Researcher: This site on the SsrA-binding protein of Alphaproteobacteria mixes exposed hydrophobic side chains with arginines and lysines. How does a helical minibinder cover the former while accommodating all that positive charge?

The target sequence is MSPIISNRRAKREYEILETVEAGIILSGPEVKSLRLGKANIGDAYADPKDGEMWLINCHISEYNNAQKEFHTSPTRPRKLLLHKKEIKKLQGSVQKQGLTLIVLKIFFNFKGVAKIILGLGRGKKDRDKRADEKRRDWQRQKQRLLRAKN

The starting binder, our first reference, is GEITEKDELIIKYLLYNADEEVFDKYDEGKEMKKALEKFKKKYQKLIDSLSPEAKEVAEENIEKFEEEIEEFIEEDEAAQ

Folding the sequences together gives this model.
């Protein structure tokens, strides 16, 4: 099954050494947004920490169903579902070899369950300038949105 | 205007075919731009069949594709 959200920049910025599939837990509104293509994985990465794997900076908004009293950040950290042996192996690669876990794709399998493909990548020589610029642009947009709510 | 299950399937189909016909098929941004214009013409009737809210979503997705492709074109020109 082809992906619903693809990281179209990854092949330009990283040499992908291997890939790993993980589960991801999303709310109903997040699932609906994802099915509509309303997600941005261009600046997302996975961070192994304390024996778990965390998806960082992945933008998935909740599908708008009306007013909400609390809005969680679209980029809040999300726990990924992998076997613990895989997490330890990937943590070693990230920490000891300086590799990055990039999000390559998000898709729904044949059972309709959301899955994510991580790439273990080595950065190419064009510094991470564009990733930094996108992070700064996202931070500016986020600040404008938060100010508008206040 | 609610987005129906039929609308969601059409949007998924459009996302899949955009990857296949535009982004995965070509390496250069200028070729992707030409492919996206063909994609838009090819799928116009399917997009027009969507409910108004779903059509807006499909059009927003296409606008995002256009923005990504323009960035790729700029990168390609800077690398020459």
């Amino acid at each position: 099954m082809s992906p619903i959200i693809s990281n179209r920049r990854a092949k330009r910025e990283y040499e992908i050494l291997e890939t790993v599939e993980a589960g991801i837990i999303l709310s109903g509104p997040e699932v609906k947004s994802l099915r509509l293509g309303k997600a941005n994985i261009g600046d997302a990465y996975a961070d192994p920490k304390d024996g778990e794997m965390w998806l960082i900076n992945c933008h998935i908004s909740e599908y708008n169903n009306a007013q909400k009293e609390f809005h969680t950040s679209p980029t809040r950290p999300r726990k990924l579902l992998l076997h613990k042996k895989e997490i330890k192996k990937l943590q070693g690669s990230v920490q000891k070899q300086g590799l990055t876990l990039i999000v390559l794709k998000i898709f729904f399998n044949f059972k309709g369950v959301a899955k994510i493909i991580l790439g273990l990548g080595r950065g190419k020589k064009d510094r991470d300038k564009r990733a930094d610029e996108k992070r700064r642009d996202w931070q500016r947009q986020k600040q404008r949105l938060l100010r508008a709510k206040n | 205007g609610e987005i129906t299950e039929k609308d969601e399937l059409i949007i998924k189909y459009l996302l899949y075919n955009a990857d296949e016909e535009v982004f995965d098929k070509y390496d250069e941004g200028k070729e992707m731009k030409k492919a996206l214009e063909k994609f838009k013409k090819k799928y116009q009737k399917l997009i027009d069949s969507l409910s108004p809210e779903a059509k807006e979503v499909a059009e927003e997705n296409i606008e995002k594709f256009e923005e990504e492709i323009e960035e790729f074109i700029e990168e390609d020109e800077a690398a020459q």

Modeller: Every structure and binding effect here is computed, and none is measured. Initially, binder I3, I11 and V57 lie against target L36 or K38, while acidic and aromatic side chains meet target R8, R9 and R12.

Researcher: What does L15A+D76E do to the binder?

Modeller: It is expected to reduce affinity sharply. In helix 1, L15 grazes target I4, L36 and G37, whereas alanine reaches only I4. In helix 3, E76 keeps the salt bridge to target R12, but neighbouring E75 loses its own. Either substitution could be responsible.

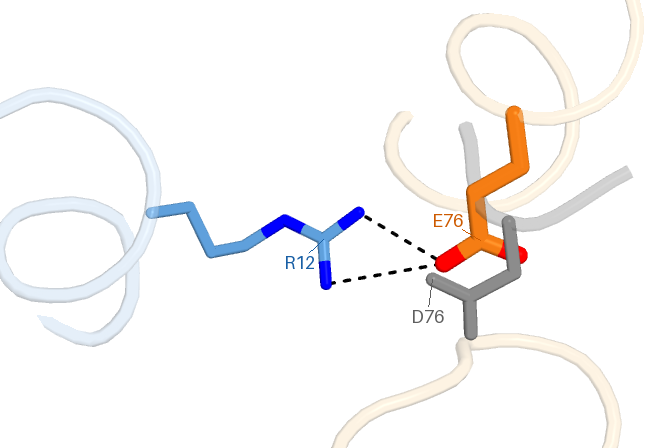
D76E beside target R12, with the old side chain gray, the new one orange and target residues blue. The close-ups each come from a single predicted structure, whose polar contacts are dashed; only those that persist from model to model count as bonds in the text.

Researcher: And L15R+F72L?

Modeller: The modelled interaction gets much weaker. R15 hydrogen-bonds to the backbone of target I4, but brings charge into a largely nonpolar spot. F72, in helix 3, lies against target R8, R9 and R12, while leucine retains only R12. Binder D19 also loses its hydrogen bond to target S6.

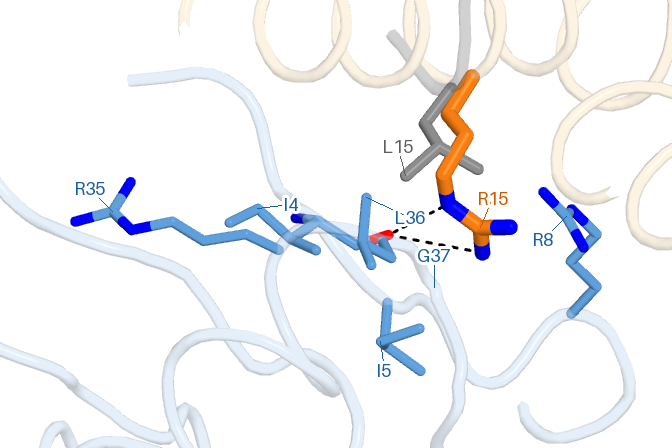
L15R among target I4, R35, L36 and G37.

Researcher: How about K12M+M32Q?

Modeller: This variant is expected to enhance affinity and becomes the reference. In helix 1, methionine keeps lysine's contact with target I4 and adds R35, which also gains a salt bridge from binder E8. Removing a positive charge near that arginine plausibly helps. Position 32, in helix 2, has no persistent target contact either way, though its contribution cannot be separated.

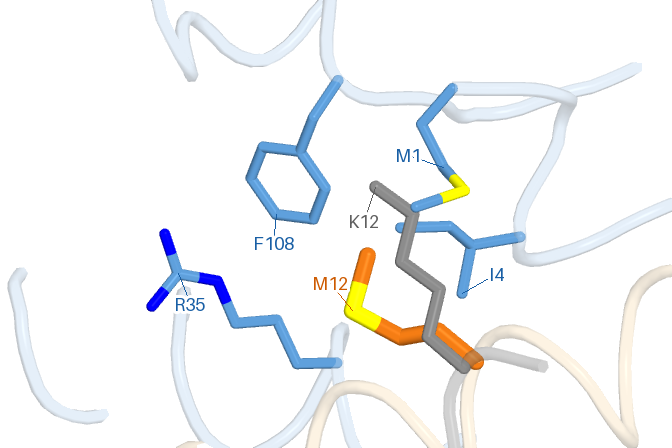
K12M with target M1, I4, R35 and F108.

Researcher: What happens with E8Y+V57F?

Modeller: It is far less likely to bind, by the model. In helix 1, E8 trades salt bridges with target K32 and R35 for tyrosine contacts with P3 and the F108 backbone. In helix 3, position 57 leaves target L36 and K38 for M1 and S2. The binder shifts, pulling its I3 and I11 off target L36, perhaps because the rings fit the original arrangement poorly.

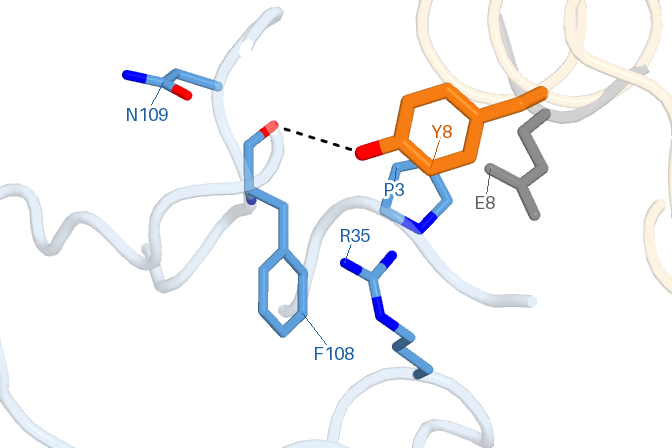
E8Y near target P3, R35 and F108, with the old binder laid onto the new pose.

Researcher: What about I3D+F65Q?

Modeller: That underperforms badly in silico. I3, in the binder's opening loop, rests on target L36, a contact aspartate abandons. F65, in helix 3, lies against target R8, which glutamine only brushes. Lost nonpolar packing at either position is a reasonable explanation.

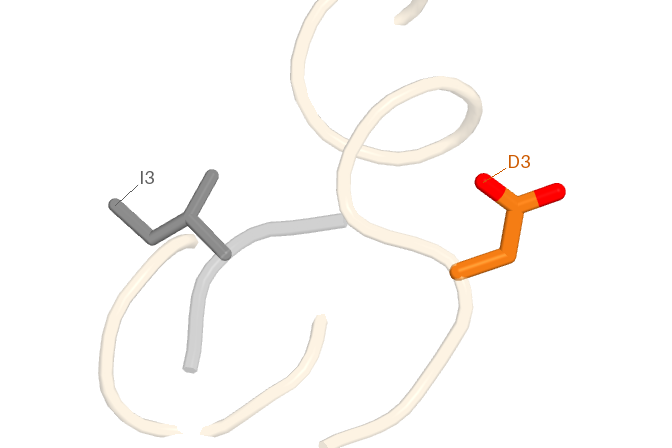
I3D, with the old binder laid onto the new pose and no target residue close enough to draw.

Researcher: And D19L+E75L?

Modeller: Predicted affinity falls steeply, and no reliable bound arrangement emerges, so the new contacts are unknown. In the reference, helix 1's D19 engages target S6 and R8, and helix 3's E75 pairs with target R9 and R12. Leucine can supply neither side-chain hydrogen bonds nor charge.

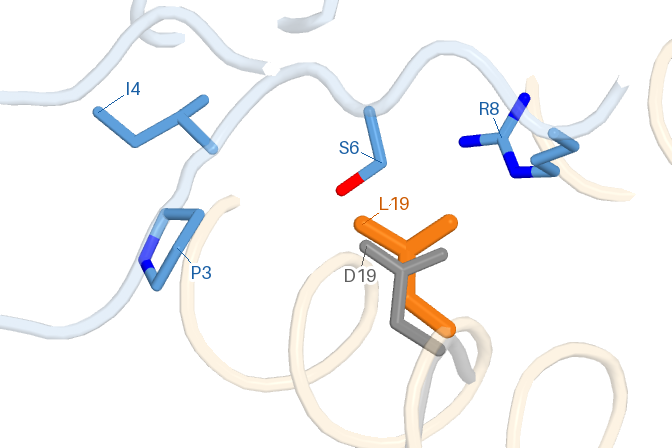
D19L near target S6 and R8, with the variant laid onto the earlier design's pose.

Researcher: How does F23K+E75W fare?

Modeller: The modelled interaction weakens greatly. Lysine replaces a helix 1 ring lying on target R8, keeping contact but putting like charges together. W75 touches target R12 without glutamate's salt bridges. Both changes probably worsen the electrostatics, and binder M12, V57 and F65 lose contacts too.

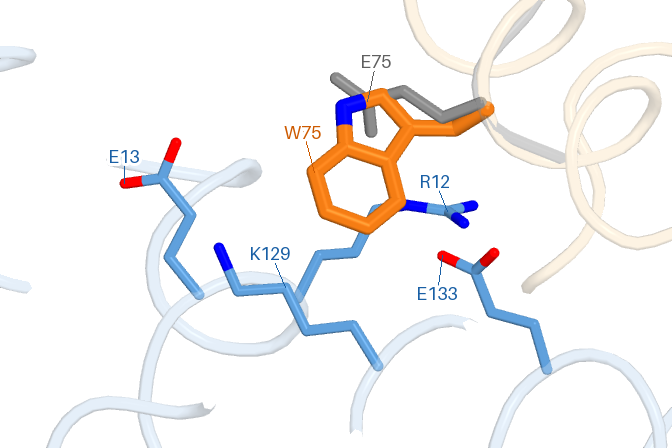
E75W near target R12 and E13, with the old binder laid onto the new pose.

Researcher: What comes of E2Y+F72W?

Modeller: It is less likely to bind, by the model. In the opening loop, E2 has no lasting contact, and tyrosine merely skims target Y63. W72 keeps target R8 and R12 but loses R9. Binder E71's salt bridge to R9 and D27's backbone hydrogen bond to R12 also disappear, suggesting the larger ring may disturb its neighbours.

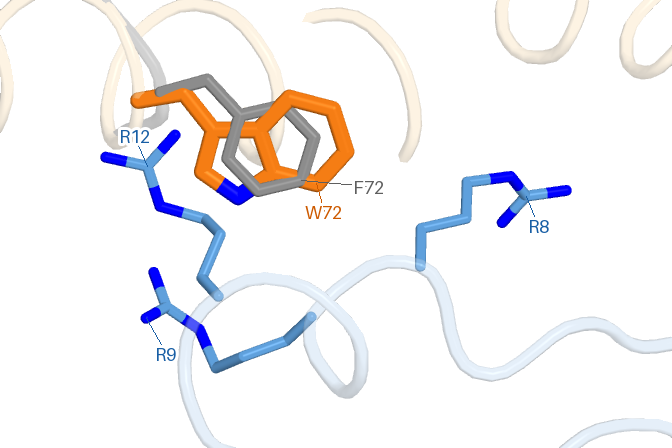
F72W with target R8, R9 and R12, the old binder laid onto the new pose.

Researcher: And F23Y+N61Q?

Modeller: The pair is expected to reduce affinity. Tyrosine lies on target R8 as phenylalanine does. In helix 3, N61 hydrogen-bonds to the backbone of target L36, but the longer glutamine bonds to G37 instead, and binder V57 loses L36. Asparagine's reach may suit this spot better.

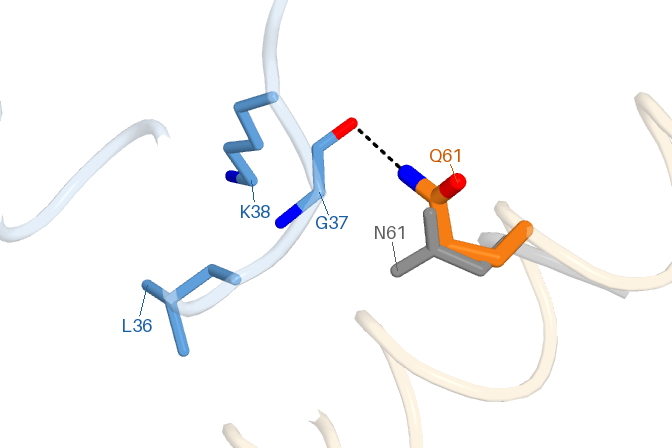
N61Q beside target L36, G37 and K38.

Researcher: What does V57P+F72S give?

Modeller: It performs about as well as the reference in silico, and is not kept. Proline only grazes valine's partners, target L36 and K38, and serine trades the ring's arginine packing for a faint touch on target R12. Binder E8 and L15 gain packing on target R35 and I4 respectively, but the contacts do not really explain this tolerance.

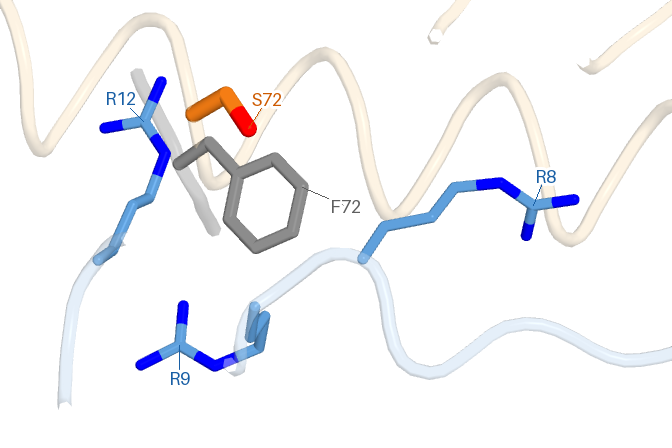
F72S with target R8, R9 and R12.

Researcher: How about N61L+D76L?

Modeller: The modelled interaction gets weaker. L61 touches target G37 but cannot make asparagine's hydrogen bond to L36, and L76 gives up the salt bridge to target R12. Binder D27, V57 and F65 also lose contacts. Leucine seems a poor exchange for one or both polar groups.

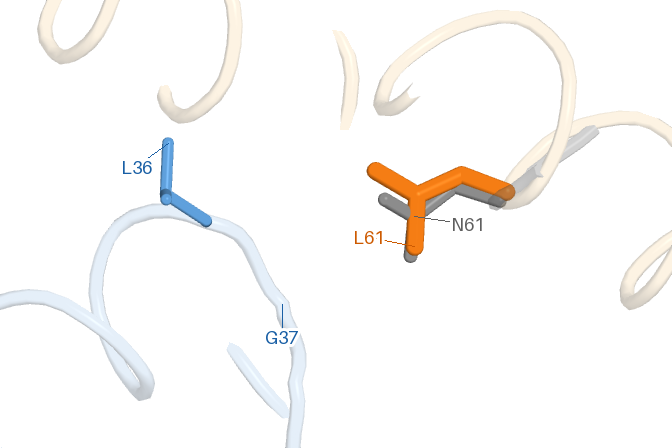
N61L beside target L36 and G37, with the old binder laid onto the new pose.

Researcher: And E2T+M12I?

Modeller: A large drop in affinity is predicted. Position 2 stays clear of the target. Isoleucine touches target I4 and R35 as methionine does, yet binder E8 loses its salt bridge to R35. The branched side chain may position that arginine differently, though the contacts leave so large an effect uncertain in origin.

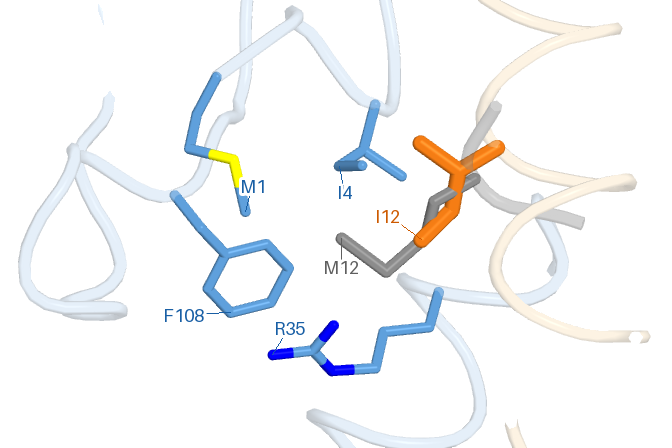
M12I with target M1, I4, R35 and F108.

Researcher: What happens with V57A+F72E?

Modeller: It underperforms in silico. Alanine hardly reaches target L36 and K38. E72 retains only packing on target R12, forming no salt bridge. As with W72, the bonds from binder D27 to target R12 and E71 to R9 vanish. Since V57P+F72S is tolerated, those losses may matter more than side-chain size.

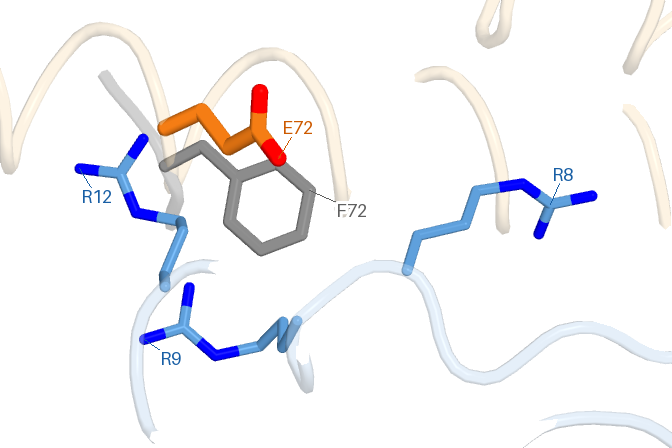
F72E with target R8, R9 and R12.

Researcher: What about L15M+E53I?

Modeller: Predicted affinity is essentially unchanged, so the reference stays. Methionine sits more snugly than leucine on target I4, L36 and G37, while helix 3's position 53 loses a marginal contact with target Y63. Binder E60 pairs with target K38, but binder K64 also approaches that positive charge. Gains and losses may cancel.

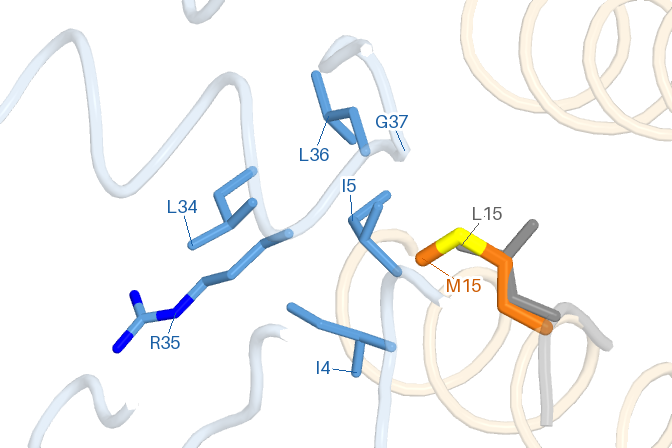
L15M among target I4, L36 and G37.

Researcher: And I11Y+E75H?

Modeller: The model makes this variant much less likely to bind. In helix 1, tyrosine preserves isoleucine's contact with target L36, although binder V57 loses that partner. H75 rests on target R12 without the salt bridges to R9 and R12, again suggesting that negative charge matters here.

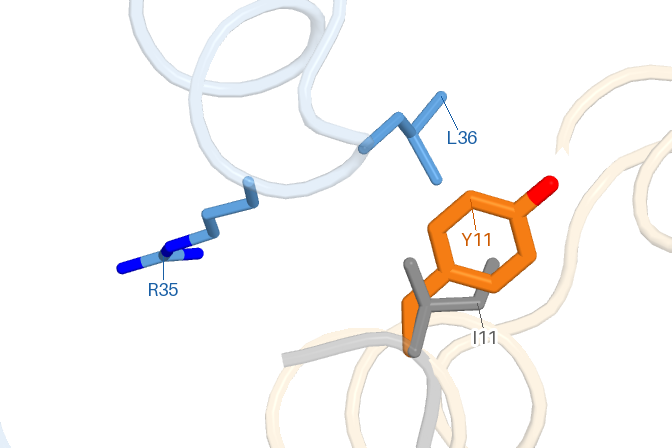
I11Y beside target R35 and L36.

Researcher: How does N17V+I73V fare?

Modeller: It outperforms the reference in silico and replaces it. Neither position, in helices 1 and 3 respectively, holds a target contact before or after. Elsewhere, binder M12 gains target F108 and L15 settles onto I4 and G37, while D19's hydrogen bond to target S6 and F65's contact with R8 go. The benefit is presumably indirect, perhaps through helix packing.

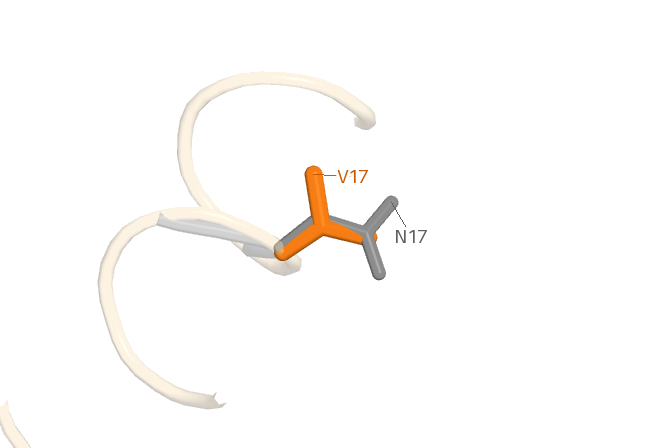
N17V, with the old binder laid onto the new pose and no target residue close enough to draw.

Researcher: Which design comes out best overall?

Modeller: The one carrying K12M+N17V+M32Q+I73V. It has a confidently modelled interface and is predicted to bind far better than the start.

Its sequence is GEITEKDELIIMYLLYVADEEVFDKYDEGKEQKKALEKFKKKYQKLIDSLSPEAKEVAEENIEKFEEEIEEFVEEDEAAQ

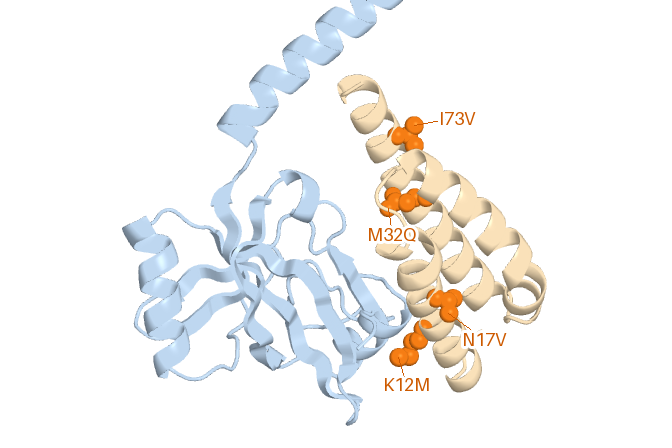
The final complex, target pale blue and binder pale orange, with side chains that differ from the start as orange spheres.

Researcher: So what does this target want from a binder?

Modeller: The predictions favor nonpolar cover beside matched charges, although paired substitutions leave individual contributions uncertain. Binder I3, I11 and V57 cover target L36, with N61 hydrogen-bonding to its backbone. Methionine at 12 and leucine or methionine at 15 suit the surface around target I4.

Binder acids meet the target's basic residues: E8 with K32 and R35, D19 and E68 with R8, E60 with K38, E71 with R9, E75 with R9 and R12, and D76 with R12. Binder F23 and F72 lie against the arginines, though the ring at 72 is dispensable in one pairing.

The predictions argue against removing the acid at 75, placing positive charge at 15 or 23, replacing N61 with glutamine or leucine, or putting bulky rings at 8, 11 or 57.